Student: The target is a DUF4313 domain-containing protein from Flavobacteriaceae: MKIRIRGNSVRFRLTKDEVEILCRTNYIEEITNFPSIDFSYAVGVSDVKELAIDFTNNKIFLHVPEKLIEGWYFNNKVGFSHTAPTNNNRTIDILLEKDFTCLEDRGEDESNNYPNPKSLAN

The starting nanobody, numbered sequentially along its chain, is: QVQLQESGGGLVQAGGSLRLSCAASGTTDSISAMGWYRQAPGKEREFVATIVDEDYKRYADSVKGRFTISRDNAKNTVYLQMNSLKPEDTAVYYCAVQLSSNSLPEYWGQGTQVTVSS

Predicted structure:
């Protein structure tokens, strides 16, 4: 599972198998073991109206409404986004997306990624 | 290899209670999520409940208010307290766990039968 943080923008990208797990079990987590402390990031189905995100106890937790991910493993929907308010009259952009195969050769292992929609064009 | 041992299934009268247990062994990694699923004859396996910690528990709508999930991290054990059981709760109940280092692969128990008679 990939996470990208740029200022007040957080993007989660899930492989095909990771989307299947999220849709079936309602929860997926990864941990990074730093020398002094563990850091984790997770996606979980929650009783929320919109995508919500927070950082507590060394965990970034993306809360997802159940209705958004119903059938997501099987459909062609790329993902979901929401802009939430934060303190001090600021906002945070939240993106949850399928991880697609890159059209440019980067030498990365993309075998478990979704096919890029542009590469599937006729 | 993670090994899961389920227990506490059996036959019970409608309105009765059962407590399922599932102990995980064979790993030094932390377990991030523990959950219960069930499969009735001729039906697809369905989600019942999951727990990460005291602040994150999820239940299927069909069991809310009747079932309570809990875990003992010292024993790597998840519990499902099933109260006010109905004939519709009759199924094989499966334990599943995810490791914190990577949620893949997911590990499954062999299942325990719960039968609720009317």
């Amino acid at each position: 599972m990939k996470i990208r943080i740029r200022g007040n923008s957080v993007r989660f990208r899930l492989t095909k198998d990771e989307v299947e797990i999220l849709c079936r079990t309602n929860y997926i987590e990864e941990i990074t073991n730093f020398p002094s402390i563990d850091f984790s990031y997770a996606v979980g189905v929650s009783d929320v109206k919109e995508l919500a995100i927070d950082f507590t106890n060394n965990k970034i937790f993306l809360h997802v409404p159940e209705k958004l991910i119903e059938g997501w493993y099987f459909n062609n929907k790329v993902g979901f986004s929401h802009t939430a308010p934060t303190n001090n009259n600021r906002t945070i952009d939240i993106l949850l997306e399928k991880d697609f195969t890159c059209l440019e050769d980067r030498g990365e292992d993309e075998s478990n990624n979704y096919p890029n929609p542009k590469s599937l064009a006729n | 290899q993670v090994q899961l041992q389920e227990s506490g299934g059996g036959l019970v009268q409608a309105g009765g209670s059962l407590r399922l247990s599932c102990a995980a062994s064979g790993t030094t990694d932390s377990i991030s999520a523990m959950g219960w699923y069930r499969q009735a004859p001729g039906k697809e396996r369905e989600f019942v409940a999951t727990i990460v910690d005291e602040d994150y528990k999820r239940y299927a709508d069909s069991v809310k208010g009747r079932f309570t999930i809990s875990r003992d991290n010292a024993k790597n054990t998840v519990y499902l307290q099933m109260n006010s059981l109905k004939p519709e709760d009759t199924a094989v109940y499966y334990c599943a766990v995810q490791l914190s280092s990577n949620s893949l692969p997911e590990y499954w128990g062999q299942g325990t039968q719960v039968t609720v008679s009317s």

Tutor: Every structure and effect on binding here comes from computation, not experiment.

Student: Q98, in the binder's CDR3, hydrogen-bonds to the backbone of target Y27. If we introduce Q98→R, should we expect an improvement?

Tutor: Yes, an improvement is predicted, and this becomes the baseline. Arginine keeps that bond, adds one to target T25 and lies against target I21. Its longer reach probably outweighs the contacts lost by binder S100 and L104.

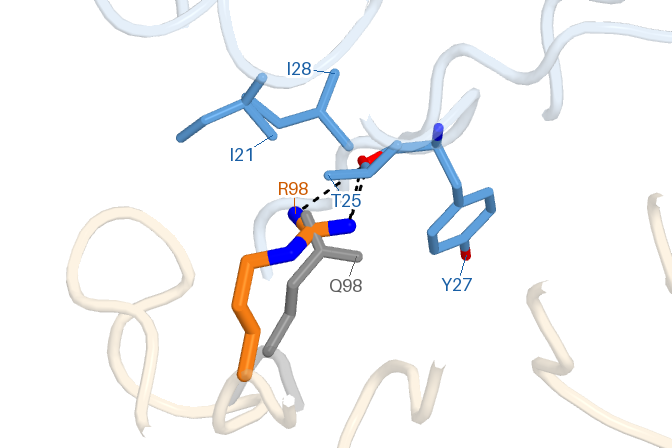
Q98→R near target I21, T25, Y27 and I28, with the old side chain gray, the new one orange and target residues blue. Throughout, dashed lines are the polar contacts of just the one model drawn; the discussion ignores those that don't recur across predictions.

Student: Binder S103 bonds to target E29's backbone, while binder E106 forms a salt bridge with target R24, close to E20. Should S103→D with E106→R be avoided?

Tutor: Yes, predicted binding drops sharply, and no reliable complex emerges. Arginine may repel R24 and aspartate may repel E29, but their effects can't be separated.

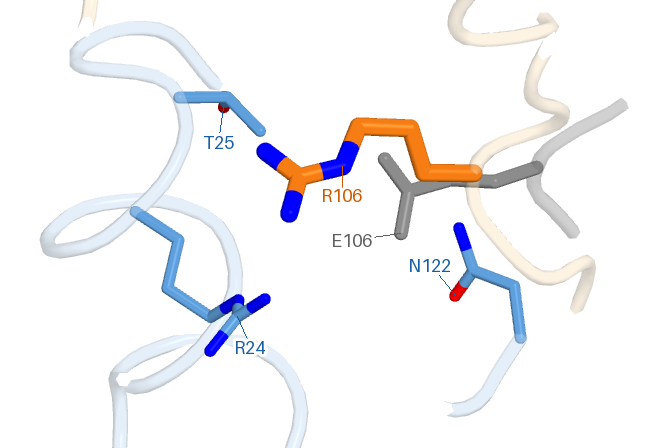
E106→R with target R24, T25 and N122.

Student: Should I expect R98→V, at the residue touching target I21, T25 and Y27, to boost binding?

Tutor: No, expect a steep decline, with the binder's placement left uncertain. Valine is short, and its side chain cannot supply arginine's hydrogen bonds.

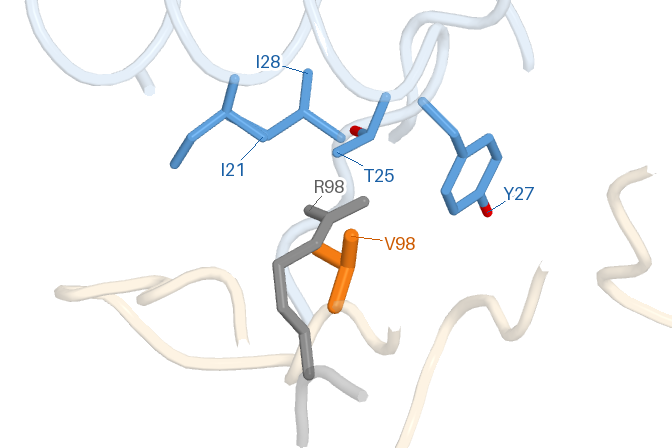
R98→V with target I21, T25, Y27 and I28.

Student: In CDR2, Y56 bonds to the target backbone at N26 and V45 and rests against Y27, G44, V45 and F61. Binder R58 contacts target N26, V45 and E66. Would Y56→M with R58→L leave binding intact, or change it?

Tutor: Change it, much for the worse in the prediction, with no dependable docking. Losing the aromatic ring, the hydrogen bonds or the salt bridge to E66 could each contribute.

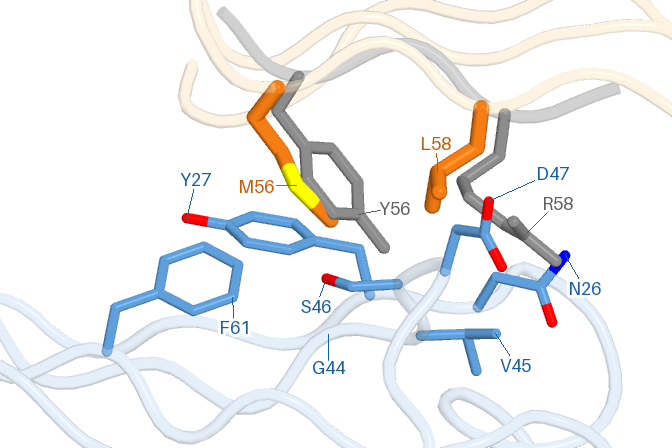
Y56→M and R58→L with target N26, Y27, G44 to D47 and F61.

Student: S32, in CDR1, hydrogen-bonds to target E29, and binder R58 pairs with target E66. Claim: the mutant with S32→N and R58→H beats the baseline. Agree or disagree?

Tutor: Disagree; it is predicted to bind worse. Asparagine keeps the E29 bond, while histidine touches target N26 and V45 but loses the salt bridge. That loss is a plausible cause, though neither change is isolated.

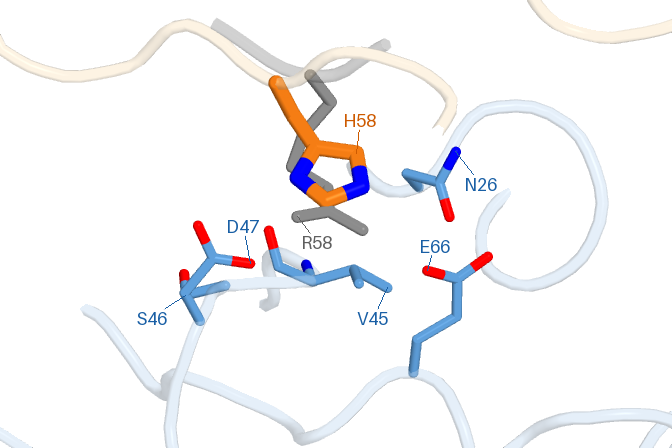
R58→H with target N26, V45, S46, D47 and E66.

Student: If we introduce S32→L, replacing the serine bonded to target E29, should the binder improve?

Tutor: No, expect no meaningful change, so the baseline stays. Leucine touches E29 without a hydrogen bond, and the binder shifts. New contacts, including a salt bridge from binder D53 to target K59, may offset what CDR3 loses.

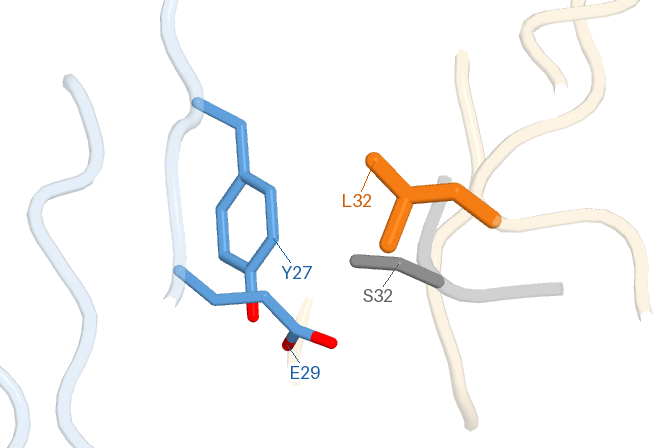
S32→L with target Y27 and E29.

Student: In CDR3, S100 only grazes target E29 and I31, and N102 has no lasting contact. Should S100→R with N102→S be avoided?

Tutor: No, the pair boosts predicted binding and is carried forward. R100 forms a salt bridge with E29, leans on I31 and hydrogen-bonds to target S40, while S102 stays unengaged. Pairing opposite charges is the likely gain, although arginine isn't tested alone.

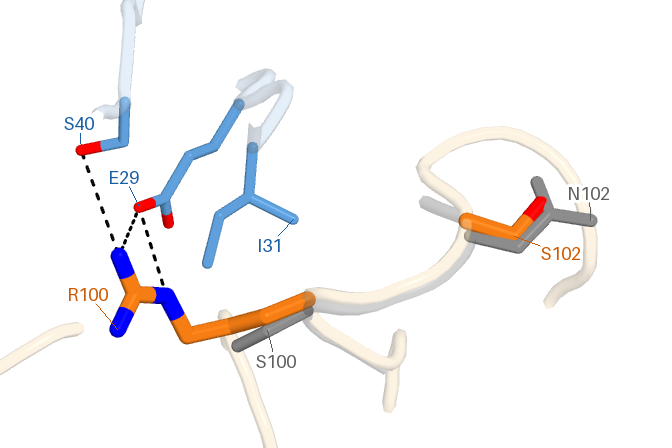
S100→R and N102→S with target E29, I31 and S40.

Student: On this baseline, binder S32 still bonds to target E29. Should I expect S32→L to boost binding here?

Tutor: No, expect a large decline. Leucine meets target Y27 and E29, and the binder shifts. D53 again reaches target K59, but binder F47 leaves target T25, and R58 loses target V45 and D47. Perhaps R100's hold on E29 makes a shift harder to accommodate. A change tolerated in one background can be costly in another.

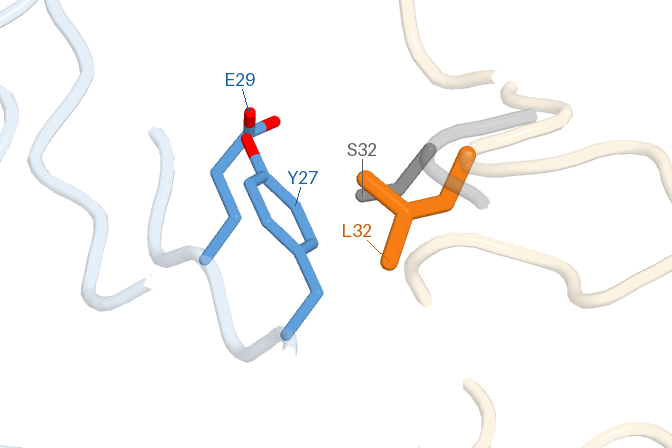
S32→L with target Y27 and E29.

Student: Binder E106 pairs with target R24. Would E106→L leave binding intact, or change it?

Tutor: Change it for the worse, by the prediction. Leucine and binder Y37 gain contact with target T25, but the salt bridge goes, and binder S103 and L104 lose contacts. Nonpolar packing apparently can't replace the charge pair.

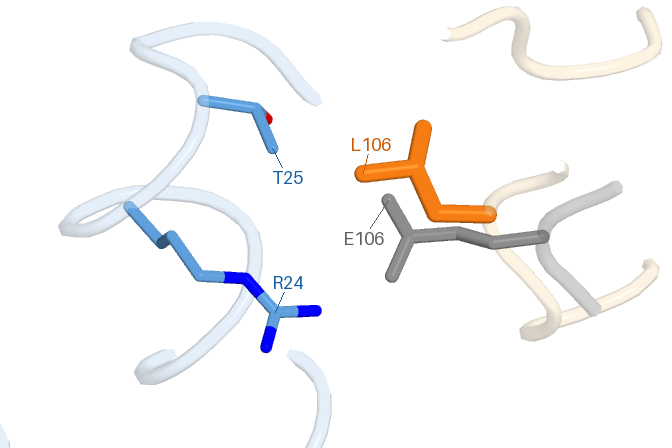
E106→L with target R24 and T25.

Student: Binder S103 touches target I28, and L104 touches target D17 and E18. Claim: S103→V with L104→I makes a better binder. Agree or disagree?

Tutor: Disagree; it is modelled as far worse. V103 touches target I28 and E30, and I104 touches D17 and I21, which hardly explains the drop. Both residues branch near the backbone and might strain the loop.

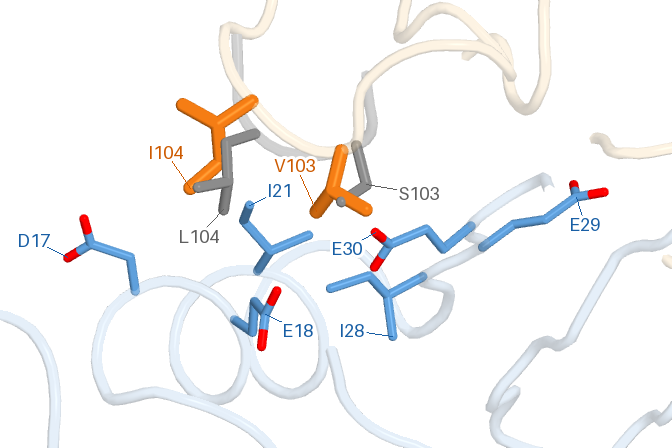
S103→V and L104→I with target D17, E18, I21 and I28 to E30.

Student: Binder T50 brushes target T25, and R98 holds target I21, T25 and Y27. If we introduce T50→D with R98→S, should we expect an improvement?

Tutor: No, expect a severe decline, with no trustworthy binding geometry. Serine, like valine, probably lacks the reach needed at 98, though the aspartate may also hurt.

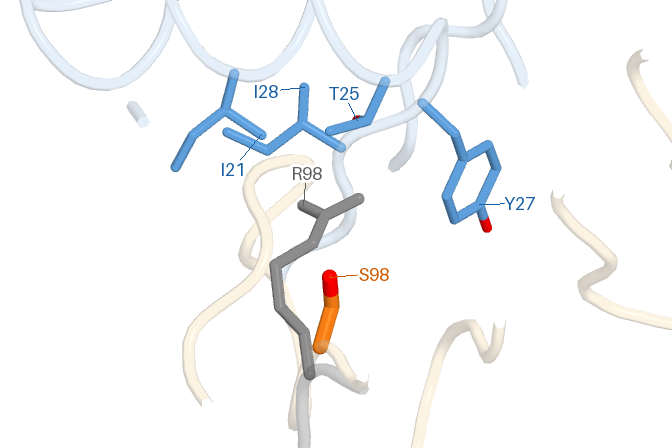
R98→S laid onto the earlier design's pose, with target I21, T25, Y27 and I28.

Student: P105, in CDR3, makes no consistent contact with the target. Should P105→K be avoided?

Tutor: No, it improves predicted binding and joins the baseline. Lysine makes no consistent contact either, so the contacts don't explain this. Removing proline might relax the loop, or positive charge might suit the acidic patch around target D17, E18 and E20.

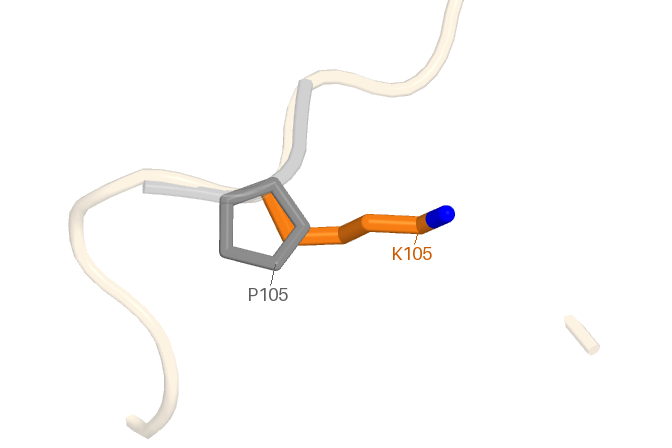
P105→K, with no target residue close enough to be drawn.

Student: Binder S32 bonds to target E29, and E106 pairs with target R24 near E20. Should I expect S32→K with E106→H to boost binding?

Tutor: No, expect a large drop and no well-defined complex. Lysine might look suited to E29, but it could crowd binder R100, and histidine gives up the charge pairing with R24. Either could be responsible.

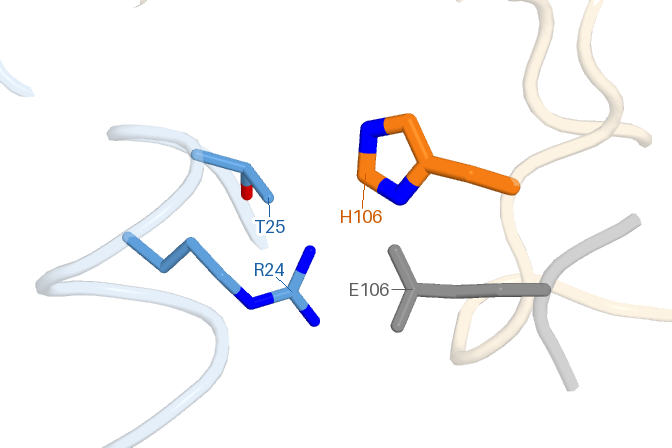
E106→H with target R24 and T25.

Student: Binder T50 skims target T25 and N26, and Y56 nestles among target Y27, G44, V45 and F61. Would T50→I with Y56→K leave binding intact, or change it?

Tutor: Change it greatly for the worse, in the prediction; the binder finds no convincing position. A charged, flexible lysine probably suits that largely nonpolar site poorly, though isoleucine may share the blame.

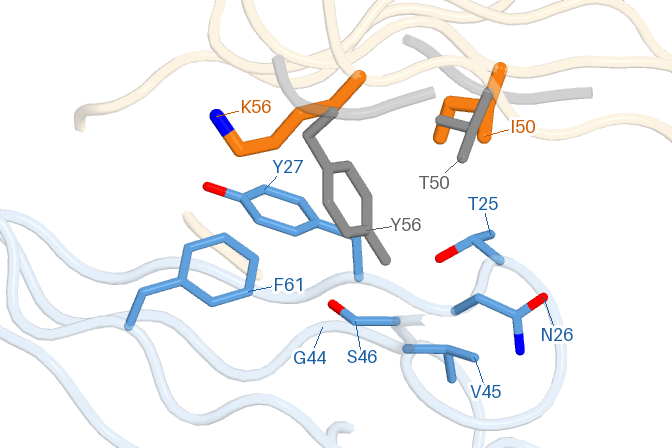
Y56→K and T50→I with target T25 to Y27, G44 to S46 and F61.

Student: Y56 also bonds to the target backbone at N26 and V45. Claim: Y56→F binds better than the baseline. Agree or disagree?

Tutor: Disagree; predicted binding is worse. Phenylalanine keeps the ring contacts with target Y27, G44, V45 and F61 but loses the hydrogen bonds. Only the hydroxyl differs, which suggests it matters in its own right.

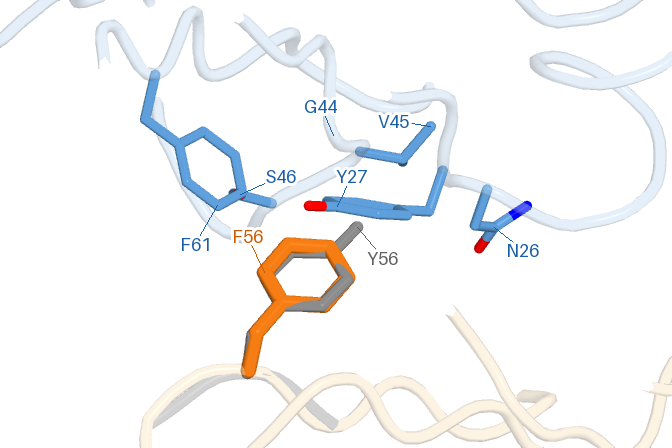
Y56→F with target N26, Y27, G44 to S46 and F61.

Student: If we introduce Y56→Q at that same site of ring contacts and backbone bonds, should the binder improve?

Tutor: No, expect a much weaker binder. Glutamine bonds to target V45's backbone and touches F61, but the other contacts go, and binder R58 loses target N26 and D47. Hydrogen bonding without the ring seems insufficient.

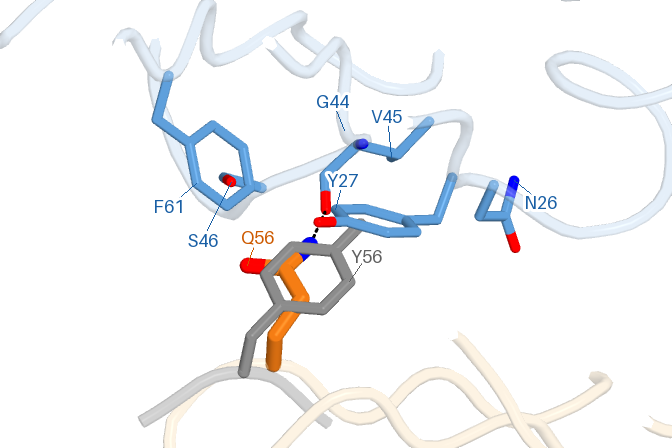
Y56→Q with target N26, Y27, G44 to S46 and F61.

Student: Should S32→D, at the serine bonded to target E29, be avoided?

Tutor: Yes, computed binding falls steeply. Aspartate puts a negative charge against E29, probably trading a hydrogen bond for repulsion. Binder R58 also loses its salt bridge with target D47.

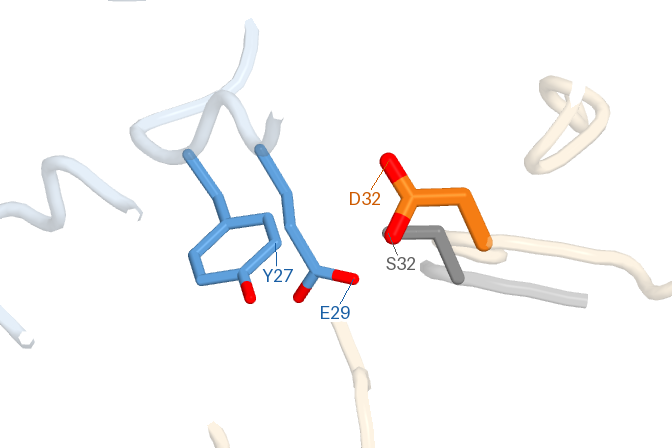
S32→D with target Y27 and E29.

Student: Should I expect Y56→V, at the tyrosine spanning target N26, Y27, G44, V45 and F61, to boost binding?

Tutor: No, expect a major decline. Valine reaches only F61, and binder R58 loses its bond to N26, although binder D53 gains a salt bridge with target K59. Valine is probably too small to fill the site.

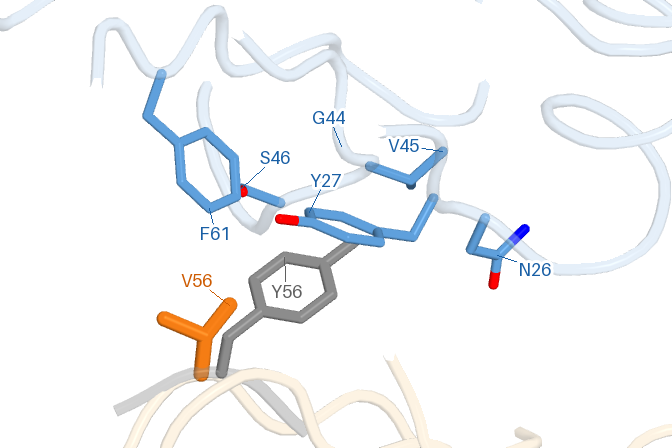
Y56→V with target N26, Y27, G44 to S46 and F61.

Student: V52, in CDR2, rests against target Y27. Would V52→D leave binding intact, or change it?

Tutor: Change it, with a large predicted loss and no credible docked arrangement. Burying a negative charge against the aromatic ring is likely costly.

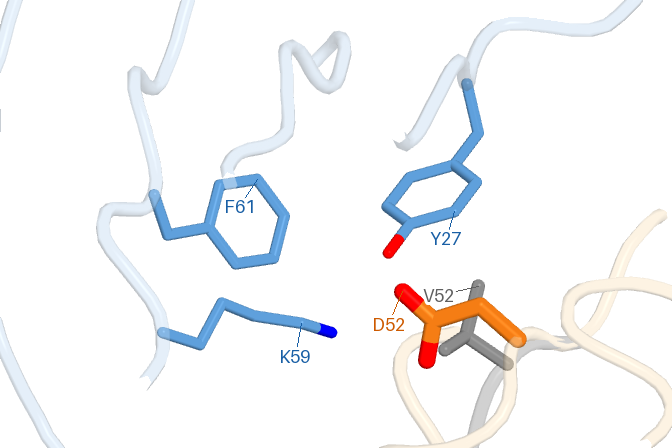
V52→D laid onto the earlier design's pose, with target Y27, K59 and F61.

Student: Which design comes out best?

Tutor: The one carrying Q98→R, S100→R, N102→S and P105→K, predicted to bind far better than the start in a confidently modelled complex: QVQLQESGGGLVQAGGSLRLSCAASGTTDSISAMGWYRQAPGKEREFVATIVDEDYKRYADSVKGRFTISRDNAKNTVYLQMNSLKPEDTAVYYCAVRLRSSSLKEYWGQGTQVTVSS

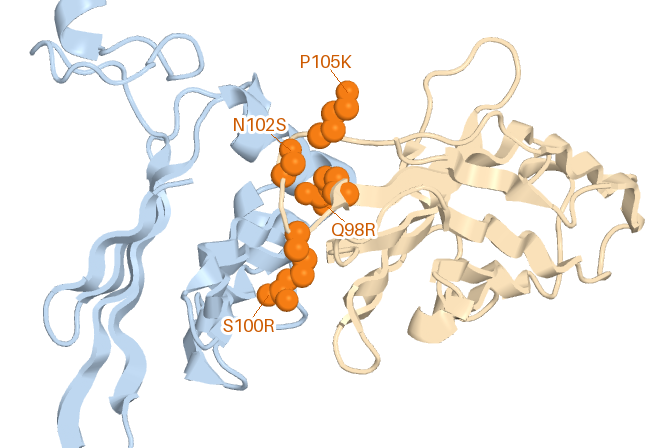
The final complex, with the target pale blue, the binder pale orange and side chains that differ from the start as orange spheres.

Student: What does this target want from a binder?

Tutor: Around target Y27 and F61, the predictions favor tyrosine at binder position 56, for both its ring and its hydroxyl, with nonpolar V52 alongside. At 98 they favor a long hydrogen-bond donor, arginine, spanning target I21, T25 and Y27.

They also favor matched charges: binder E106 against target R24 and, judging from paired changes, R58 against target D47 and E66 and R100 against target E29. Small, polar S32 suits E29 too, and lysine is preferred to proline at 105 for unclear reasons.

They argue against replacing Y56, shortening R98, removing the charge at 106, placing an acid at 32 or 52, adding leucine at 32 on the R100 background, and combining valine at 103 with isoleucine at 104.